# Substitutions in a minibinder against a Bacillota cysteine hydrolase

The target is a cysteine hydrolase from Bacillota.

Target sequence: MKKALLIIDVQNDYFPNGKCQLYKPEIALNTIKDLLKIFRKQNLPIIYIRHESIHGTFFNPNTNGVQIHNDIKPLDTETVIVKHYPNSFYETNLQNKLVEIEVTKLVVCGMMTHMCIDTTIRAAKDYGYEITLISNGCATKELKWNGVNIPADTVQSIFMASLNQKFANVITSTEFLSNEITR

Starting binder sequence: SEEERLLEEFLRTYRALRRLAKERGVNDDEIEHAVGRLLVRVRENGGASREDVREMRRLYELFDRRHR

Computed backbone of the complex, before any changes:
């Protein structure tokens, strides 16, 4: 079973001084740096998704905000796929790339938990991938609905609970690393 | 070998800590903050030292007391 690390939308607008700063995005960033180190050492495939939004309020083309965070900058040999919708498969070459490199298992991290992570995981499951979702490698934000503020930690918990078991194996990075050590 | 036994003891203790945390409702963030660097170090080294095992045991005992 060949696995790839899928890093979704870890871009500067989600960080301090960005146009859509998330709740504690640096925790997810640090987790992703650890995962990158392991995948690179093992020469396992790494795929970055970069979101562009021409008419939106963030991730605009040709801005600093649209760039992948420098601490996890892609190597020249690592794949970067640009998307324009939440689902990373929709109108992209992601499925074609995964088939080309014979990947059947995805290790997923990135942003935002309630949007691009959620939609991409559900699509990946429909394509038949085995999915591990790294919970502390994801970040989200407070949501508001019908006059009610929903704290970011609550948003995170609800979406991780919803995705777990039926769509993905939701575990923390140290749980993932502990399983990889015994291999 | 001693290397194999140390790694097995390290992982057994880590898994015991995870079970303790689940039973007592300890938030994942607290656990990950405490053990994160230790797991990365053991993964990078491809094994656990005696010091790594001692540190994981200390963490288990700390969480056992803290979350009684």
């Amino acid at each position: 079973m060949k696995k790839a690390l899928l890093i979704i939308d870890v871009q500067n607008d989600y960080f301090p001084n960005g146009k859509c700063q998330l709740y504690k995005p640096e925790i997810a960033l640090n987790t992703i740096k650890d995962l990158l180190k392991i995948f690179r050492k093992q020469n396992l495939p790494i795929i970055y998704i970069r979101h562009e939004s021409i008419h939106g309020t963030f991730f605009n083309p040709n801005t600093n905000g649209v760039q992948i965070h420098n601490d996890i900058k892609p190597l020249d040999t690592e794949t970067v796929i640009v998307k324009h919708y939440p689902n990373s498969f929709y109108e992209t070459n992601l499925q074609n790339k995964l088939v080309e490199i014979e990947v059947t298992k995805l290790v997923v991290c990135g942003m935002m938990t309630h949007m691009c992570i959620d939609t991409t995981i559900r699509a990946a499951k429909d394509y038949g991938y085995e999915i591990t979702l790294i919970s502390n490698g994801c970040a989200t934000k407070e949501l508001k609905w019908n006059g009610v503020n929903i704290p970011a930690d609550t948003v995170q918990s609800i979406f991780m609970a919803s995705l777990n078991q039926k769509f993905a194996n939701v575990i923390t990075s140290t749980e993932f690393l502990s399983n990889e050590i015994t291999r | 070998s001693e290397e194999e036994r140390l790694l097995e003891e390290f992982l057994r203790t880590y898994r015991a800590l995870r079970r303790l945390a689940k039973e007592r409702g300890v938030n994942d963030d607290e656990i990950e903050h405490a053990v994160g660097r230790l797991l990365v170090r053991v993964r990078e080294n491809g094994g656990a030292s005696r010091e790594d095992v001692r540190e994981m045991r200390r963490l288990y005992e700390l969480f056992d007391r803290r979350h009684r």

All structures and binding effects described here are computed predictions, not measurements.

## Contacts along both binder helices

With Leu7 to Phe, the binder likely ranks below the starting design, which is the current lead. Both side chains pack against target Ile181 from the binder's first helix, and binder Phe10 now joins them. Further away, binder Asp28 and Glu32 lose their packing on target Thr172, while binder Asp29 and His33 reach target Ile27 and Asn30. The larger ring may nudge the binder out of position.

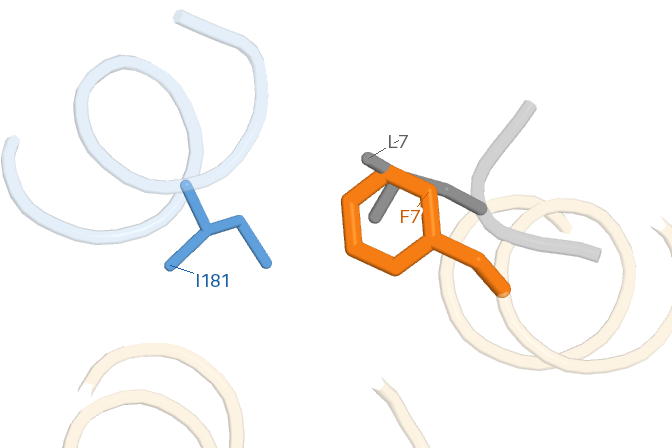
Leu7 to Phe beside target Ile181, with the old side chain in gray, the new one in orange and target residues in blue. Throughout, dashed lines are the polar contacts of just the one model drawn; the text goes by what most predictions agree on, which may be fewer bonds.

What Glu44 to Phe produces is much weaker predicted binding. In the current lead, this second-helix residue has a hydrogen bond to target Lys41 involving the backbone, whereas the variant has no reliable docked structure. An acid plausibly suits the neighborhood of a lysine better than an aromatic ring does, although the hydrogen bond alone does not explain so large a loss.

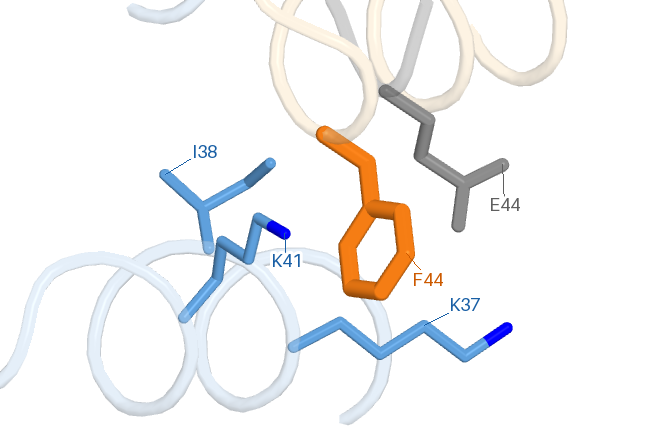
Glu44 to Phe, with target Lys37, Ile38 and Lys41.

Introduced into the second helix, Gly36 to Tyr gives a predicted affinity that is severely compromised. The glycine only grazes target Thr174, and the tyrosine design cannot be placed on the target with confidence. The helix probably passes too close to the target here to admit a ring.

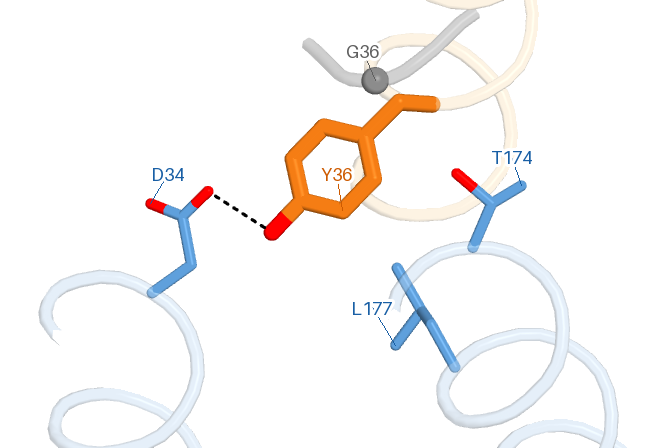
Gly36 to Tyr, with target Asp34, Thr174 and Leu177.

## The binder's first helix

The expected consequence of Leu11 to Ile is preserved binding. Isoleucine packs against target Ser178, Ile181 and Thr182, just as leucine does, so a branched hydrophobic side chain of the same size appears to serve equally well. With no gain, the current lead keeps leucine.

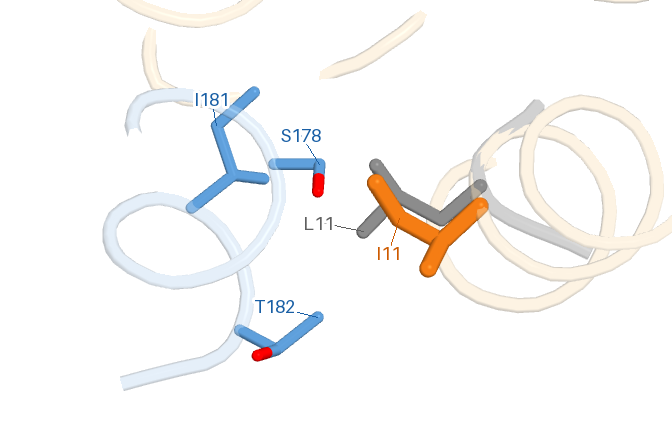
Leu11 to Ile, with target Ser178, Ile181 and Thr182.

The Tyr14 to Lys variant behaves in the model as a badly compromised binder. Tyrosine packs on target Thr174 and Ser178 and hydrogen-bonds to Thr174, including its backbone, and to the backbone of Glu175. Lysine still touches Thr174 and forms a salt bridge with Glu175, but it loses those hydrogen bonds and the Ser178 contact. A flexible charged chain seems a poor replacement for a hydroxyl held in place by a rigid ring.

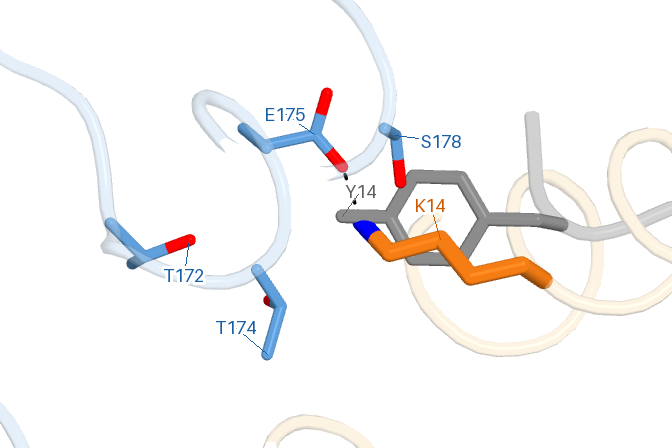
Tyr14 to Lys, with target Thr172, Thr174, Glu175 and Ser178.

The Ala21 to Met design is predicted to bind more weakly than the current lead. Neither side chain makes sustained contact with the target. However, binder Arg18 exchanges its salt bridge with target Glu175 for a hydrogen bond to Thr174, and binder Glu32 loses its bond to target Asn136. Any effect is therefore likely indirect, perhaps through the packing of the binder's own helices.

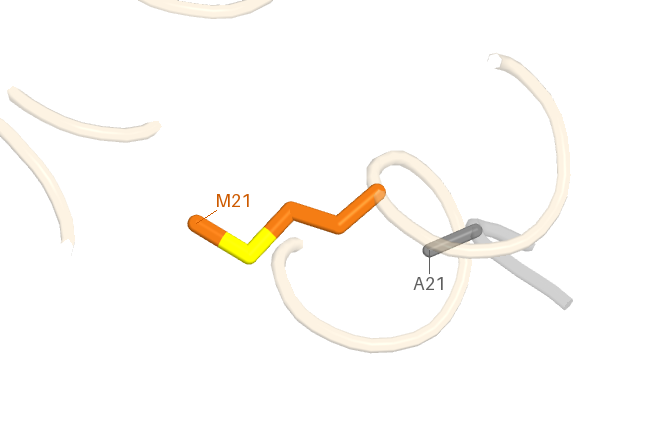
Ala21 to Met, with no target residue close enough to be drawn.

With Arg15 to Leu, the binder likely falls below the current lead. Arginine brushes target Ser178 and Thr182, while the shorter leucine finds no lasting partner. Binder Glu32 also loses its hydrogen bond to target Ser173. A long polar side chain may suit this edge of the interface better, but such faint contacts explain little.

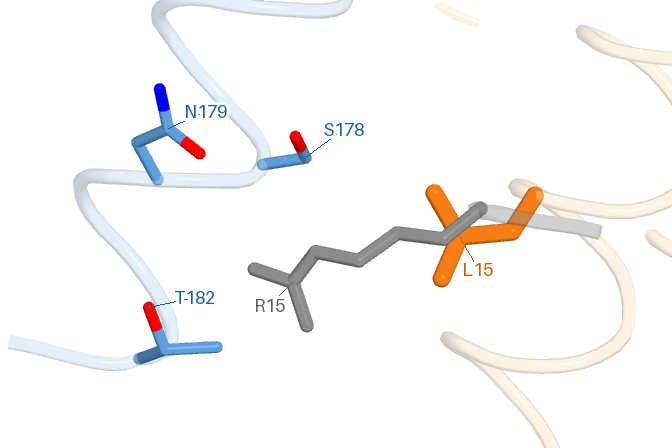
Arg15 to Leu, with target Ser178, Asn179 and Thr182.

Leu11 to Met is predicted to produce far weaker binding. Leucine's packing on target Ser178, Ile181 and Thr182 gives way to a complex with no dependable arrangement. Because isoleucine is tolerated here, the site appears to need a compact, branched shape as well as hydrophobicity.

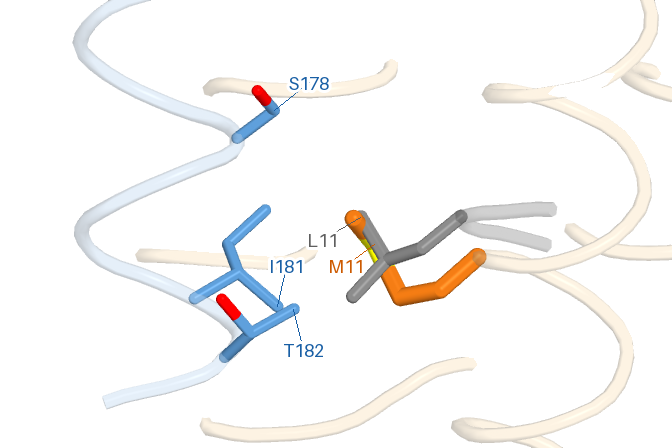
Leu11 to Met, with target Ser178, Ile181 and Thr182.

## The target surface from Thr172 to Ile181

Placed in the second helix, Glu32 to Ala gives a sharply reduced computed affinity. The glutamate hydrogen-bonds to target Asn136, Thr172, Ser173 and Thr174, including the Thr174 backbone, and packs on both threonines. Alanine has neither the reach nor the polar atoms for these bonds, and no convincing complex emerges. The carboxylate probably anchors this end of the helix.

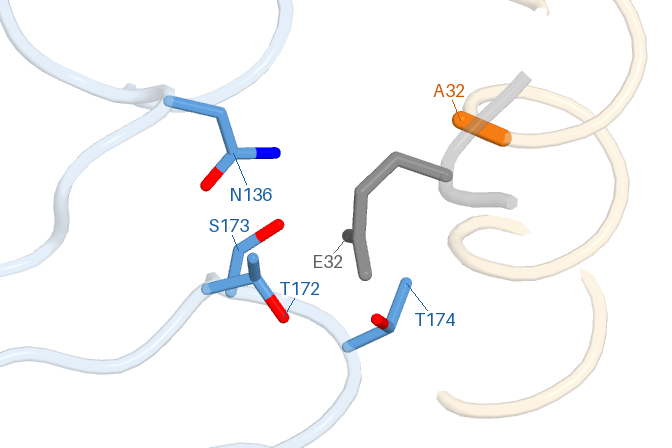
Glu32 to Ala, with target Asn136, Thr172, Ser173 and Thr174.

The modelled consequence of Tyr14 to Arg is greatly weakened binding. The tyrosine's packing and hydrogen bonds around target Thr174 are given up, and the variant has no well-defined position on the target. As with lysine, a positive charge near target Glu175 apparently cannot make up for the ring and its hydroxyl.

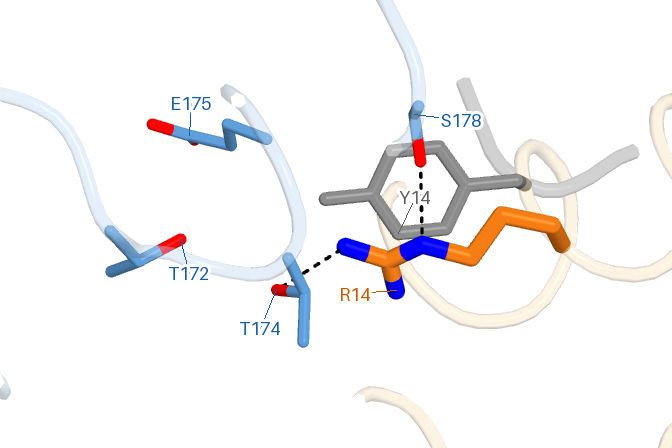
Tyr14 to Arg, with target Thr172, Thr174, Glu175 and Ser178.

The Leu39 to Glu variant is predicted to be a much poorer binder. Leucine packs from the second helix onto target Thr174 and Ser178, whereas the glutamate design yields no trustworthy docking. Burying a carboxylate here would mean stripping away its water with no positive partner to compensate, which may account for the loss.

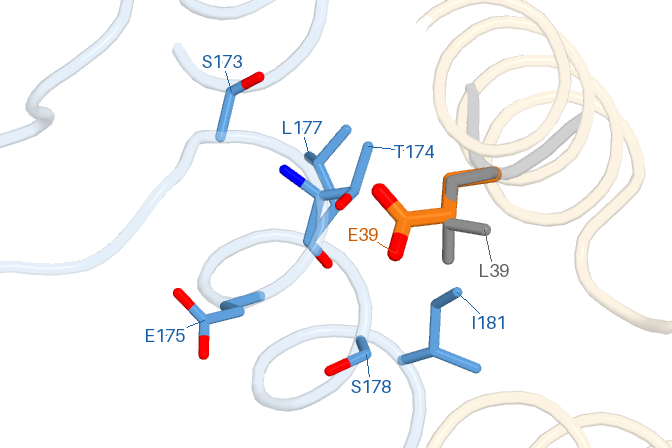
Leu39 to Glu, with the variant laid onto the earlier design's pose beside target Ser173, Thr174, Glu175, Leu177, Ser178 and Ile181.

The Leu7 to Trp design is expected to show far weaker binding than the current lead. Leucine rests on target Ile181, but with tryptophan the binder's placement becomes uncertain. Taken with the phenylalanine result, this suggests that larger rings fit progressively worse at this position.

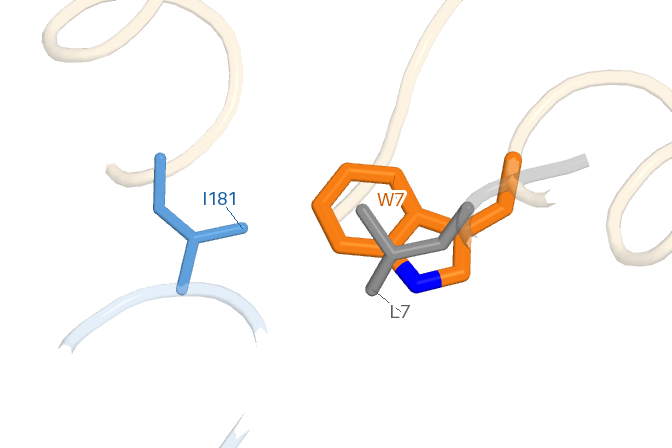
Leu7 to Trp, with target Ile181.

## The binder's second helix

With Gly36 to Ala, the binder is expected to rank below the current lead. Where glycine skims only target Thr174, the added methyl also lightly touches Asp34, Ser173 and Leu177. Binder Glu32 meanwhile loses its bond to target Asn136 and its packing on Thr172. Although alanine usually favors a helix, even a methyl may crowd this spot, consistent with the larger penalty for tyrosine.

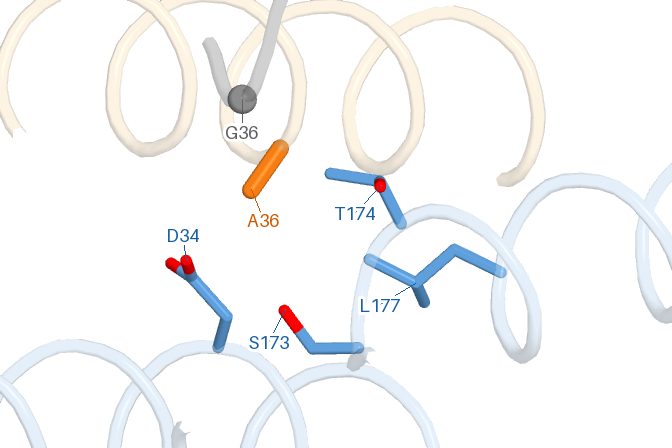
Gly36 to Ala, with target Asp34, Ser173, Thr174 and Leu177.

What His33 to Gln produces is tighter predicted binding, and this design becomes the current lead. Histidine has no persistent target contact, whereas glutamine packs on target Ile27. Binder Asp29 also meets Ile27, and binder Leu39 and Val40 gain target Leu177 and Lys37, respectively. Binder Asp28 and Glu32 lose their packing on target Thr172, and Glu32 its bond to Asn136. Much of this shift also occurs in lower-ranked designs, so the flexible glutamine's own fit against Ile27 is the likelier source of the gain.

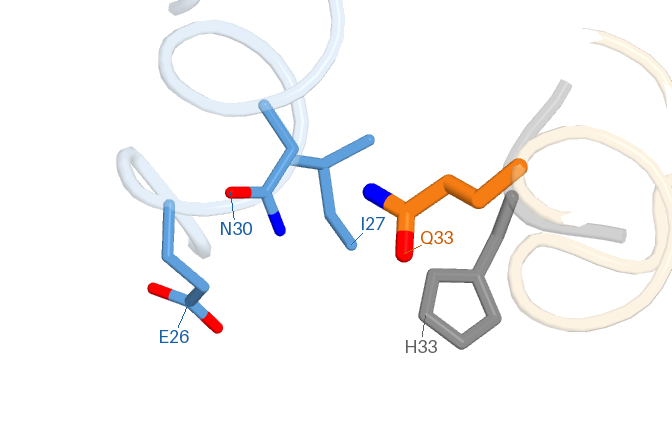
His33 to Gln, with the old binder laid onto the new pose beside target Glu26, Ile27 and Asn30.

Introduced alongside Gln33, Arg43 to Leu gives a predicted affinity that is greatly improved, and the substitution is kept. In the current lead, arginine packs on target Ile38 and Glu180, forming a salt bridge with Glu180 and a hydrogen bond to its backbone. Leucine gives up these polar bonds, retains the packing, and adds target Leu177 and Ile181. Binder Val42 also gains contact with Ile181. Filling this largely hydrophobic patch seems to be worth more than the salt bridge.

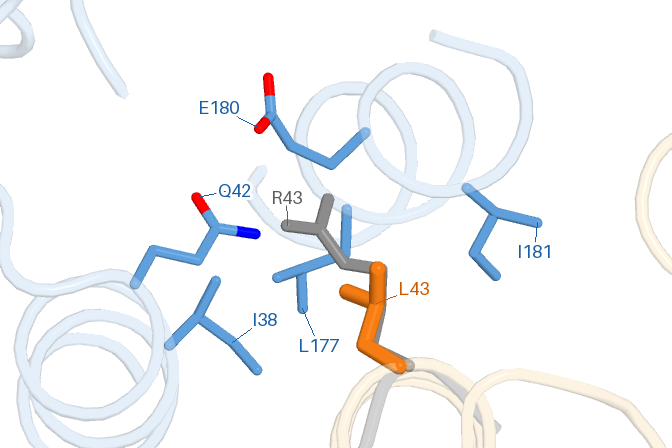
Arg43 to Leu, with target Ile38, Gln42, Leu177, Glu180 and Ile181.

## The complete interface

The best design carries His33 to Gln and Arg43 to Leu. It ranks far above the starting design in predicted binding, and its interface is modelled with confidence.

Final binder sequence: SEEERLLEEFLRTYRALRRLAKERGVNDDEIEQAVGRLLVRVLENGGASREDVREMRRLYELFDRRHR

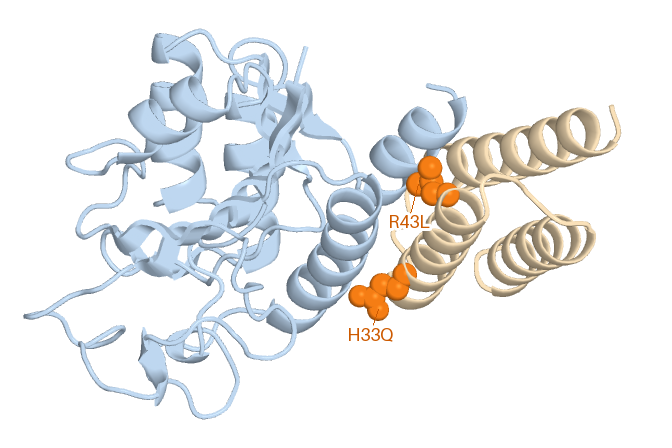
The whole final complex, with the target in pale blue, the binder in pale orange and the side chains that differ from the start as orange spheres.

The predictions favor a binder with a polar anchor at target Thr174 and close hydrophobic packing over target Ile38, Leu177 and Ile181. Binder Tyr14 and Glu32 supply the anchoring hydrogen bonds, with binder Arg18 pairing with target Glu175 nearby. The packing calls for leucine at binder positions 7, 39 and 43, and leucine or isoleucine at 11. Around these, the models prefer glycine at 36, glutamine at 33 against target Ile27, and glutamate at 44 near target Lys41, along with the original Arg15 and Ala21.

They disfavor aromatic rings at binder positions 7, 36 and 44, even a methyl at 36, methionine at 11, and shortening Glu32 to alanine. Charged side chains are best avoided at 14, 39 and 43, even where a salt bridge can form.